A protein surface made of helix, strand and loop asks a binder to do several kinds of chemistry at once. Exposed backbone needs hydrogen-bond partners, nonpolar side chains need cover, and charged groups resist being stripped of water. Here that surface belongs to a bacterial BON domain-containing protein, and the binder is a 119-residue nanobody. Every structure and binding outcome below is a prediction from modeling, not a measurement.

The target sequence is: MDLLRSGTLAALLMVLPGAAGCQSLFSKARIESPEEAAISKSVKARLAAEKTVNLTSVEVETNSGTVYLSGVVTSLAARERALKLAWEVKGVQTVVNHLEVEK

The starting nanobody is: QVKLQESGGGLVQPGESLTLSCAVSVRDFSLYTMGWYRQAPGKQREMVASISTGGITDYLDSVKGRFTVSRDNTKNTVKLQMNSLKPEDTAIYYCNAQLSRGNVLTQYWGQGTQVTVSS

Backbone model:
Amino acid sequence: MDLLRSGTLAALLMVLPGAAGCQSLFSKARIESPEEAAISKSVKARLAAEKTVNLTSVEVETNSGTVYLSGVVTSLAARERALKLAWEVKGVQTVVNHLEVEK
Amino acid sequence: QVKLQESGGGLVQPGESLTLSCAVSVRDFSLYTMGWYRQAPGKQREMVASISTGGITDYLDSVKGRFTVSRDNTKNTVKLQMNSLKPEDTAIYYCNAQLSRGNVLTQYWGQGTQVTVSS
Repeated sequence: MDLLRSGTLAALLMVLPGAAGCQSLFSKARIESPEEAAISKSVKARLAAEKTVNLTSVEVETNSGTVYLSGVVTSLAARERALKLAWEVKGVQTVVNHLEVEK
Repeated sequence: QVKLQESGGGLVQPGESLTLSCAVSVRDFSLYTMGWYRQAPGKQREMVASISTGGITDYLDSVKGRFTVSRDNTKNTVKLQMNSLKPEDTAIYYCNAQLSRGNVLTQYWGQGTQVTVSS
């Protein structure tokens, strides 16, 4: 499970509390396993390939079969599109929506 | 646990029709958004049709007008009527059930059924 800090860093987890000092804010950052990283990469690739809305600001983290989406998108339609694209990736069972819609 | 079982796949000629059926073993079937996905060799799995809890349907552009998804909440079944089949529709078709609770979305997949349209 070790990881991390040299591995993929998910923006969502950068704000987590932890041990004493500034390190505690980053102690919740997870290192994805190779399988989780492959899922995250596939989700990111689908988001980047989307042509109808800009989804490049979406942060992706995978823990087992759960994908966490975070960040700010420009519309409800963009949020819904990001969720649908994440669902379509093989290995994704659960998507947790932490996307905010910009006014 | 949610169980999904697809049936109705097979080999057909271009222009023919098939009906896929999905039997869903779950308590509160009416709370699930149901869908059909497909995966052709060497391609990513893509959504073909979906039908919401309220019966609102959505379709992949290339199948609009040819495919129709429907659900029967009394029999816990979802069907995909596929008309005017083309060789490019050849794929494994999967039934999918989605449940949304707050900001958490969970999905379940069937085993898939093969549809082959000869070229």

Residues are numbered sequentially along each chain, not by an antibody scheme. On the target, L83 and W87 lie in a helix, and a loop containing V92 and Q93 leads into a strand running from T94 to N97. The nanobody's CDR3 lies alongside, with N103, L105 and Q107 pairing backbone to backbone with target N97, V95 and Q93. Elsewhere, nanobody Q44 and R45 hydrogen-bond to target R46, and nanobody D58 forms a salt bridge with target K84. Each mutant is made from the best design so far and compared with it.

We begin with T106->Y, at a CDR3 threonine that only grazes target W87, Q93 and T94. The substitution is predicted to weaken binding. The mutant has no reliable modeled pose, so we cannot say what the larger ring touches or why it fares worse.

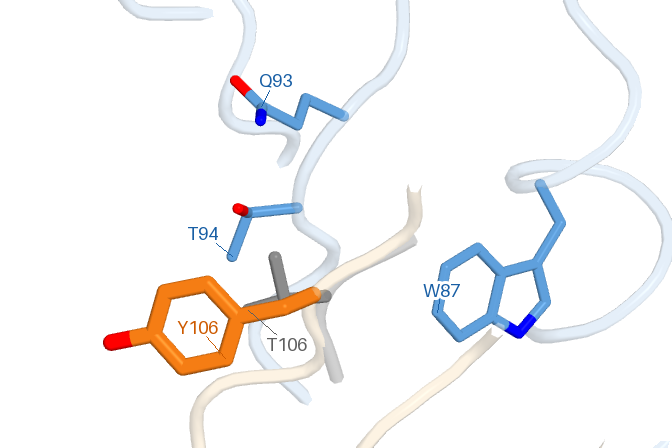
T106->Y laid onto the earlier design's pose near target W87, Q93 and T94, with the old side chain gray, the new one orange and target residues blue. Only one of the repeated predictions is pictured each time, with dashes for its possible hydrogen bonds; the description keeps to bonds found in a majority of the models.

Consider T106->V, which replaces the same lightly touching threonine with a side chain of similar shape but no hydroxyl. Predicted binding worsens, and the model again cannot place the nanobody with confidence. Preserving shape is apparently not enough here.

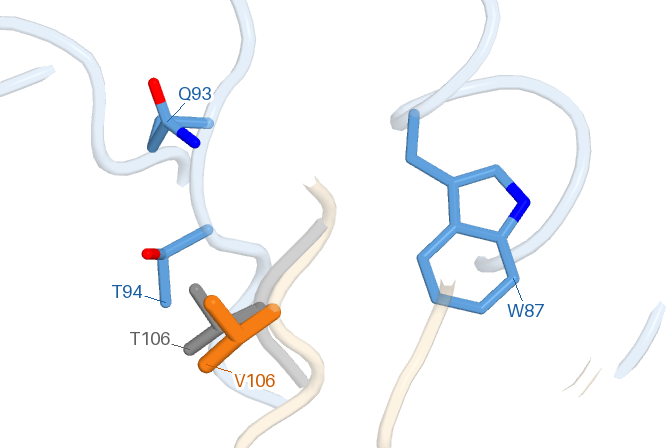
T106->V near target W87, Q93 and T94.

Q98->L changes a CDR3 glutamine that rests against target W87. Grafting it onto the starting design improves the predicted grip. Leucine packs on the same tryptophan, and probably suits its broad nonpolar ring better than a polar amide that gives up water to sit there. Q98->L is carried forward.

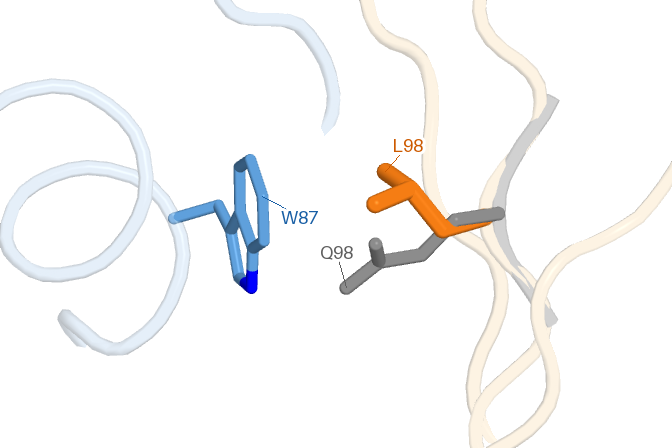
Q98->L beside target W87.

Y108->T shrinks a CDR3 tyrosine that just brushes target Q93. Against the best design so far, this mutant loses on predicted affinity. Threonine makes no lasting target contact, and nanobody L105 loses its packing on target L83. That second change suggests the tyrosine helps position the loop.

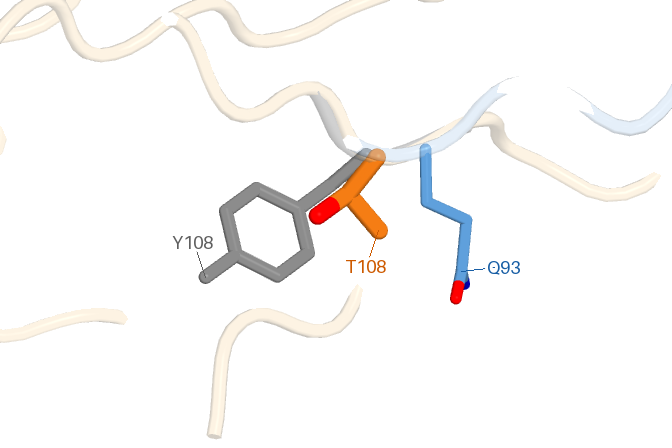
Y108->T near target Q93.

T106->A trims the threonine, now in faint contact with target Q93 and T94, to a methyl group. The computed effect is a large drop in binding, with no dependable pose. The threonine's meager contacts do not explain so large a loss.

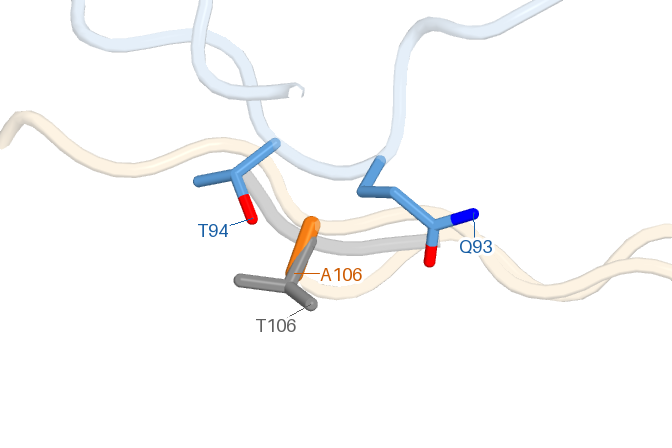
T106->A near target Q93 and T94.

L105->P alters a CDR3 leucine that packs on target L83 and W87 and pairs its backbone with target V95. Predicted binding becomes much weaker, and no convincing pose emerges. Proline has no backbone NH to donate and restricts the chain's shape, so it probably disrupts the strand pairing while also removing leucine's nonpolar reach.

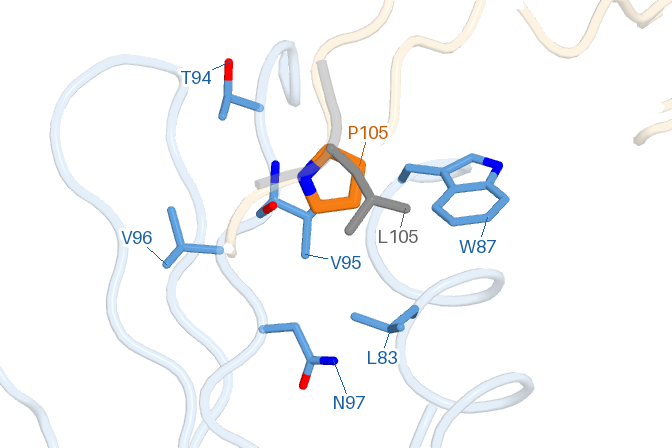
L105->P laid onto the earlier design's pose among target L83, W87 and T94 through N97.

N103->H replaces a CDR3 asparagine that pairs backbones with target N97, packs against it, and also hydrogen-bonds to its backbone through the side chain. The substitution weakens modeled binding. Histidine keeps only the backbone pairing, which suggests that its ring cannot stand in for the small amide.

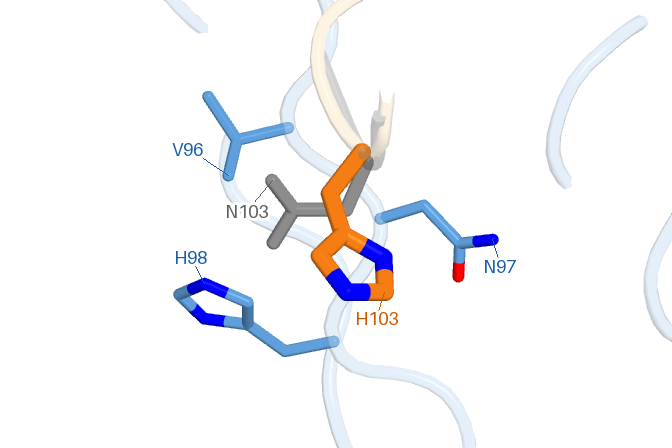
N103->H beside target V96, N97 and H98.

Consider Y108->L, which puts a branched aliphatic group in place of the tyrosine skimming target Q93. Binding is expected to be far worse, and the mutant's placement is uncertain. Nonpolar bulk alone does not seem to replace tyrosine, though its slight target contact cannot tell us why.

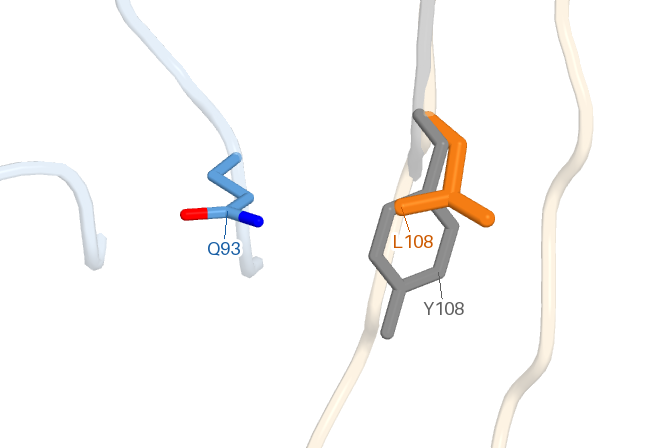
Y108->L laid onto the earlier design's pose near target Q93.

N103->Q keeps the amide that hydrogen-bonds to target N97 but sets it one methylene farther out. Grafting it onto the best design so far greatly loosens the predicted grip, leaving no trustworthy pose. Hydrogen bonds depend on distance and angle, so the extra length may put the same chemical group out of register.

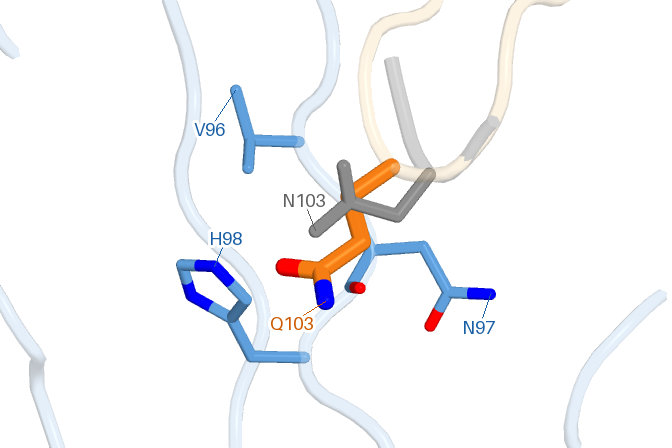
N103->Q laid onto the earlier design's pose beside target V96, N97 and H98.

L105->I swaps in an isomer for the leucine that covers target L83 and W87 and pairs with target V95. This mutant wins on predicted affinity. Isoleucine keeps all of those interactions, so the contacts alone do not explain the gain. Its branch at the beta carbon favors an extended backbone, which may steady the strand pairing. L105->I is carried forward with Q98->L.

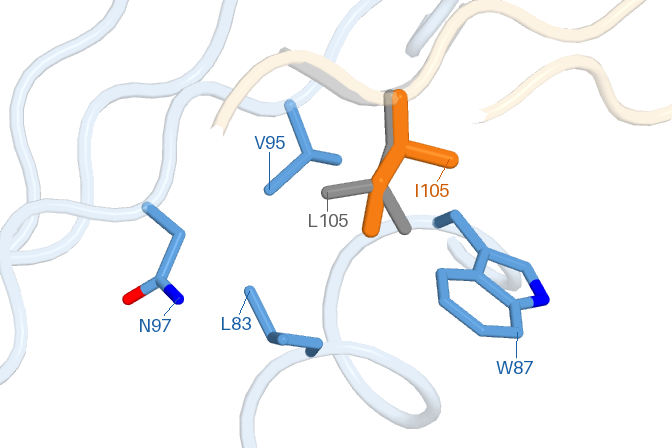
L105->I among target L83, W87, V95 and N97.

T106->Y now returns in a design carrying L98 and I105, where the threonine still only skims target Q93 and T94. Its computed binding is comparable to that of the best design so far. Tyrosine packs on target T94, and nanobody V104 gains packing on target V96, but extra contacts bring no clear benefit and T106 stays. The same substitution was unfavorable in the starting design, so its effect appears to depend on the surrounding residues.

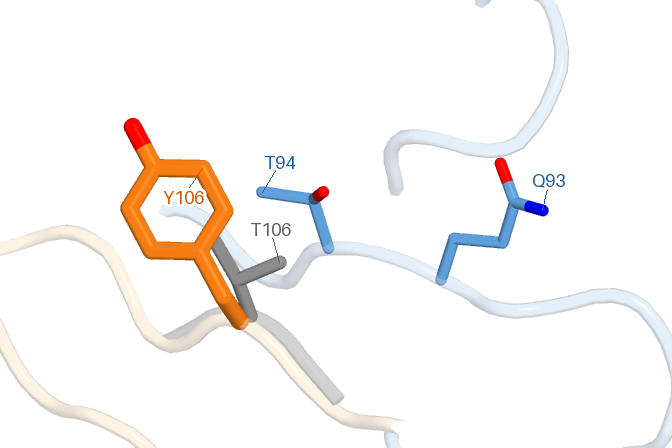
T106->Y near target Q93 and T94.

L98->F puts an aromatic ring in place of the nanobody leucine lying on target W87. Predicted binding falls sharply, and the model finds no secure pose. Aromatic rings often pack well against tryptophan, but this one may be too large or rigid for the space.

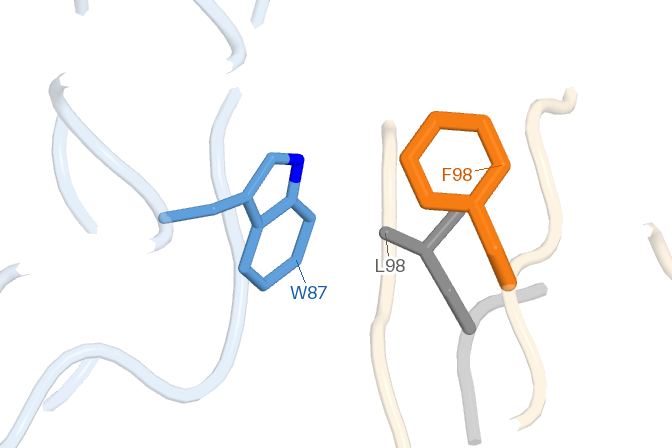
L98->F beside target W87.

D28->S removes a negative charge from a CDR1 position with no persistent target contact. It leaves predicted binding about unchanged. Serine makes no such contact either, consistent with a position outside the interface, and D28 is retained.

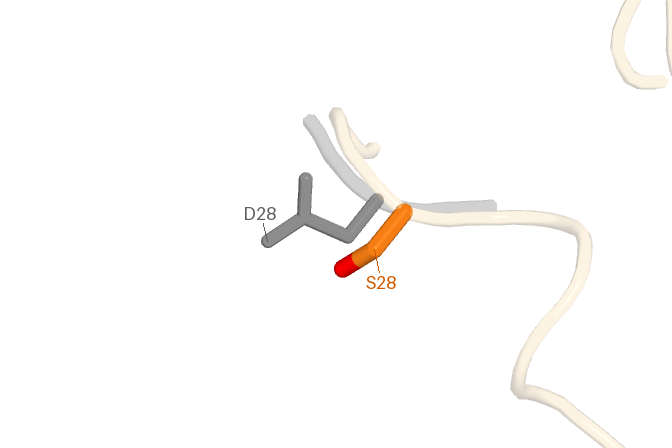
D28->S, with no target residue close enough to be drawn.

Consider I105->E, at the isoleucine that packs on target L83 and W87 and pairs with target V95. Modeled binding worsens severely, with no reliable pose. Unlike proline, glutamate can keep the backbone hydrogen bonding, so the likely trouble is a charge pressed against a nonpolar patch.

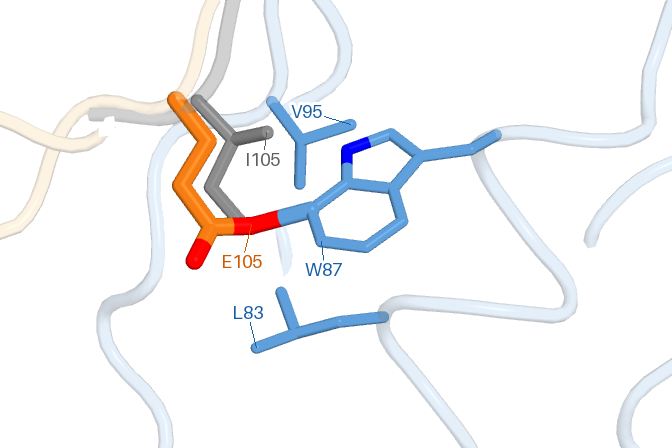
I105->E among target L83, W87 and V95.

Y108->R brings a long, positive side chain to the tyrosine's place at the fringe of target Q93. Grafting it in loosens the predicted grip, and arginine finds no stable contact with the target. With threonine and leucine also unfavorable, the tyrosine may be supporting the nanobody's own structure.

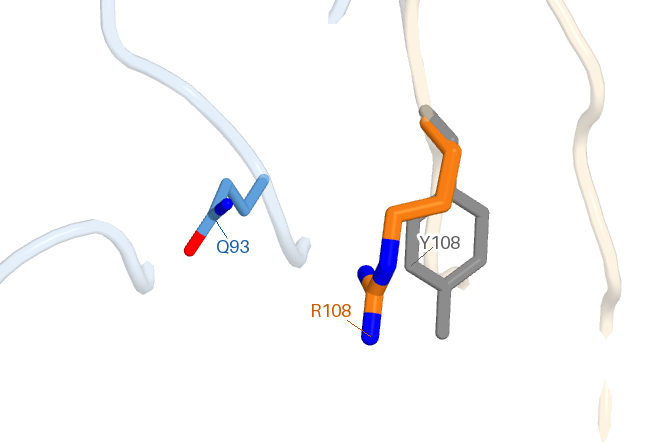
Y108->R near target Q93.

Q107->V changes a well-connected CDR3 glutamine, which hydrogen-bonds to the backbone of target W87 and V92, packs on target W87 and Q93, and pairs backbones with Q93. Against the best design so far, the mutant wins on predicted affinity by a wide margin. Valine gives up the side-chain hydrogen bonds but keeps the packing and backbone pairing, while nanobody framework residue Y37 gains a hydrogen bond to target E88. A compact, beta-branched side chain probably suits both the strand and the tryptophan, and may let the framework settle closer. The glutamine's bonds may have done little more than replace those it would make with water. Q107->V is carried forward.

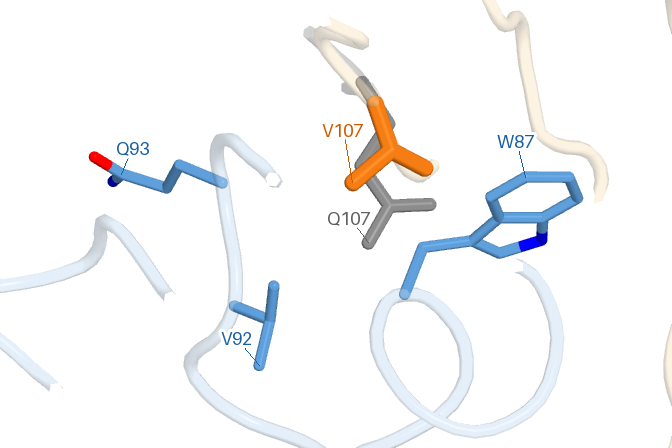
Q107->V among target W87, V92 and Q93.

L98->V shortens the nanobody leucine that rests on target W87. The computed effect on binding is about neutral. Valine still packs on the tryptophan, although nanobody V107 loses its packing on target Q93. The position seems to accept a smaller aliphatic group, but L98 stays.

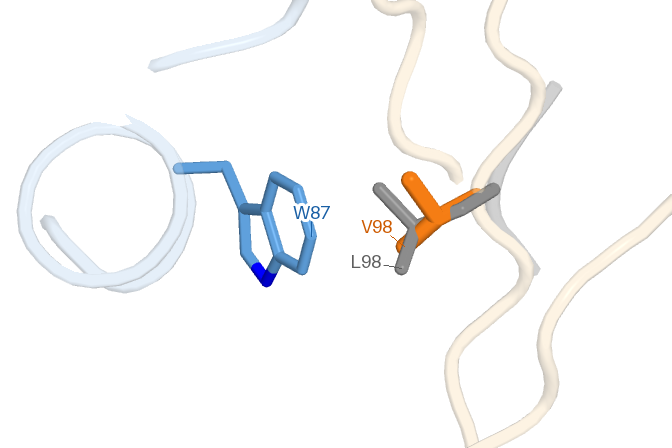
L98->V beside target W87.

L98->Y offers target W87 a phenol ring in place of the same leucine. Predicted binding is much weaker. Tyrosine still packs on the tryptophan, so mere contact does not account for the outcome. Since phenylalanine also fares badly and valine is tolerated, aromatic bulk is a likelier cause than the hydroxyl.

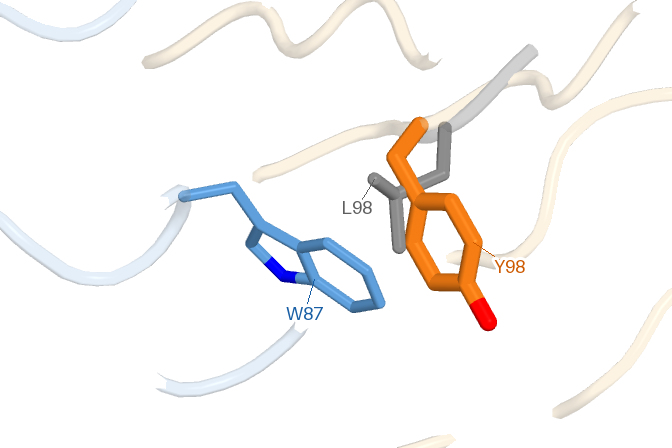
L98->Y beside target W87.

N103->S shortens the asparagine that packs on target N97 and bonds to its backbone through both main chain and side chain. The substitution weakens predicted binding. Serine keeps the packing and backbone pairing but loses the side-chain hydrogen bond. Taken with histidine and glutamine, this suggests that asparagine has the particular reach and geometry the position needs.

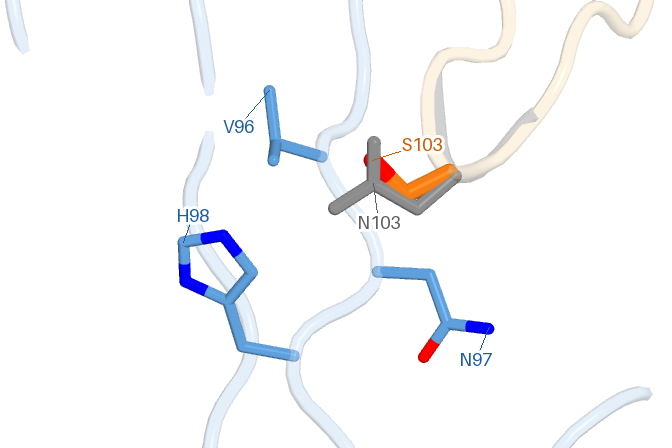
N103->S beside target V96, N97 and H98.

The best design overall is Q98->L + L105->I + Q107->V, which has a confidently modeled interface and is predicted to bind far better than the start. Its sequence is: QVKLQESGGGLVQPGESLTLSCAVSVRDFSLYTMGWYRQAPGKQREMVASISTGGITDYLDSVKGRFTVSRDNTKNTVKLQMNSLKPEDTAIYYCNALLSRGNVITVYWGQGTQVTVSS

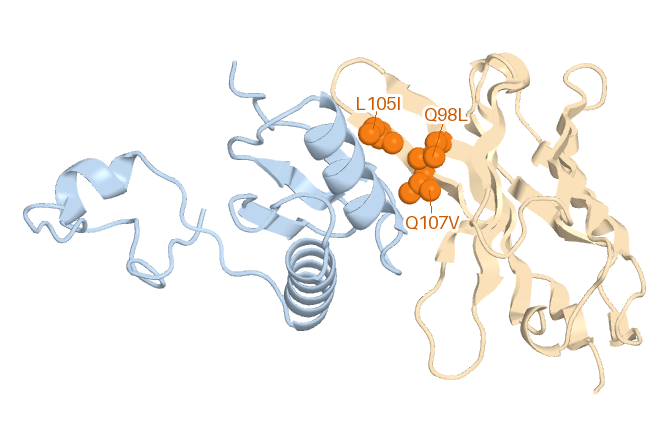
The whole final complex, with the target pale blue, the nanobody pale orange and the side chains that differ from the start as orange spheres.

The predictions favor a binder that lays a strand along this target's backbone while covering W87 with modest aliphatic side chains. Nanobody positions 103, 105 and 107 pair with target N97, V95 and Q93, and positions 98, 105 and 107 gather on the tryptophan. The framework adds polar support: nanobody Y37 hydrogen-bonds to target W87 and E88 and packs on E88, while nanobody R45 bonds to the E88 backbone. The starting contacts with target R46 and K84 are not part of the final interface.

In the nanobody, the preferred side chains are leucine or valine at 98, isoleucine at 105, where it also covers target L83, and valine at 107. Position 103 favors asparagine, whose amide reaches the target N97 backbone. T106 and Y108 are worth keeping despite their light contact, since no tested replacement improves on either. The predictions argue against aromatic rings at 98, proline or a negative charge at 105, and a longer, shorter or ring-shaped substitute for the asparagine at 103.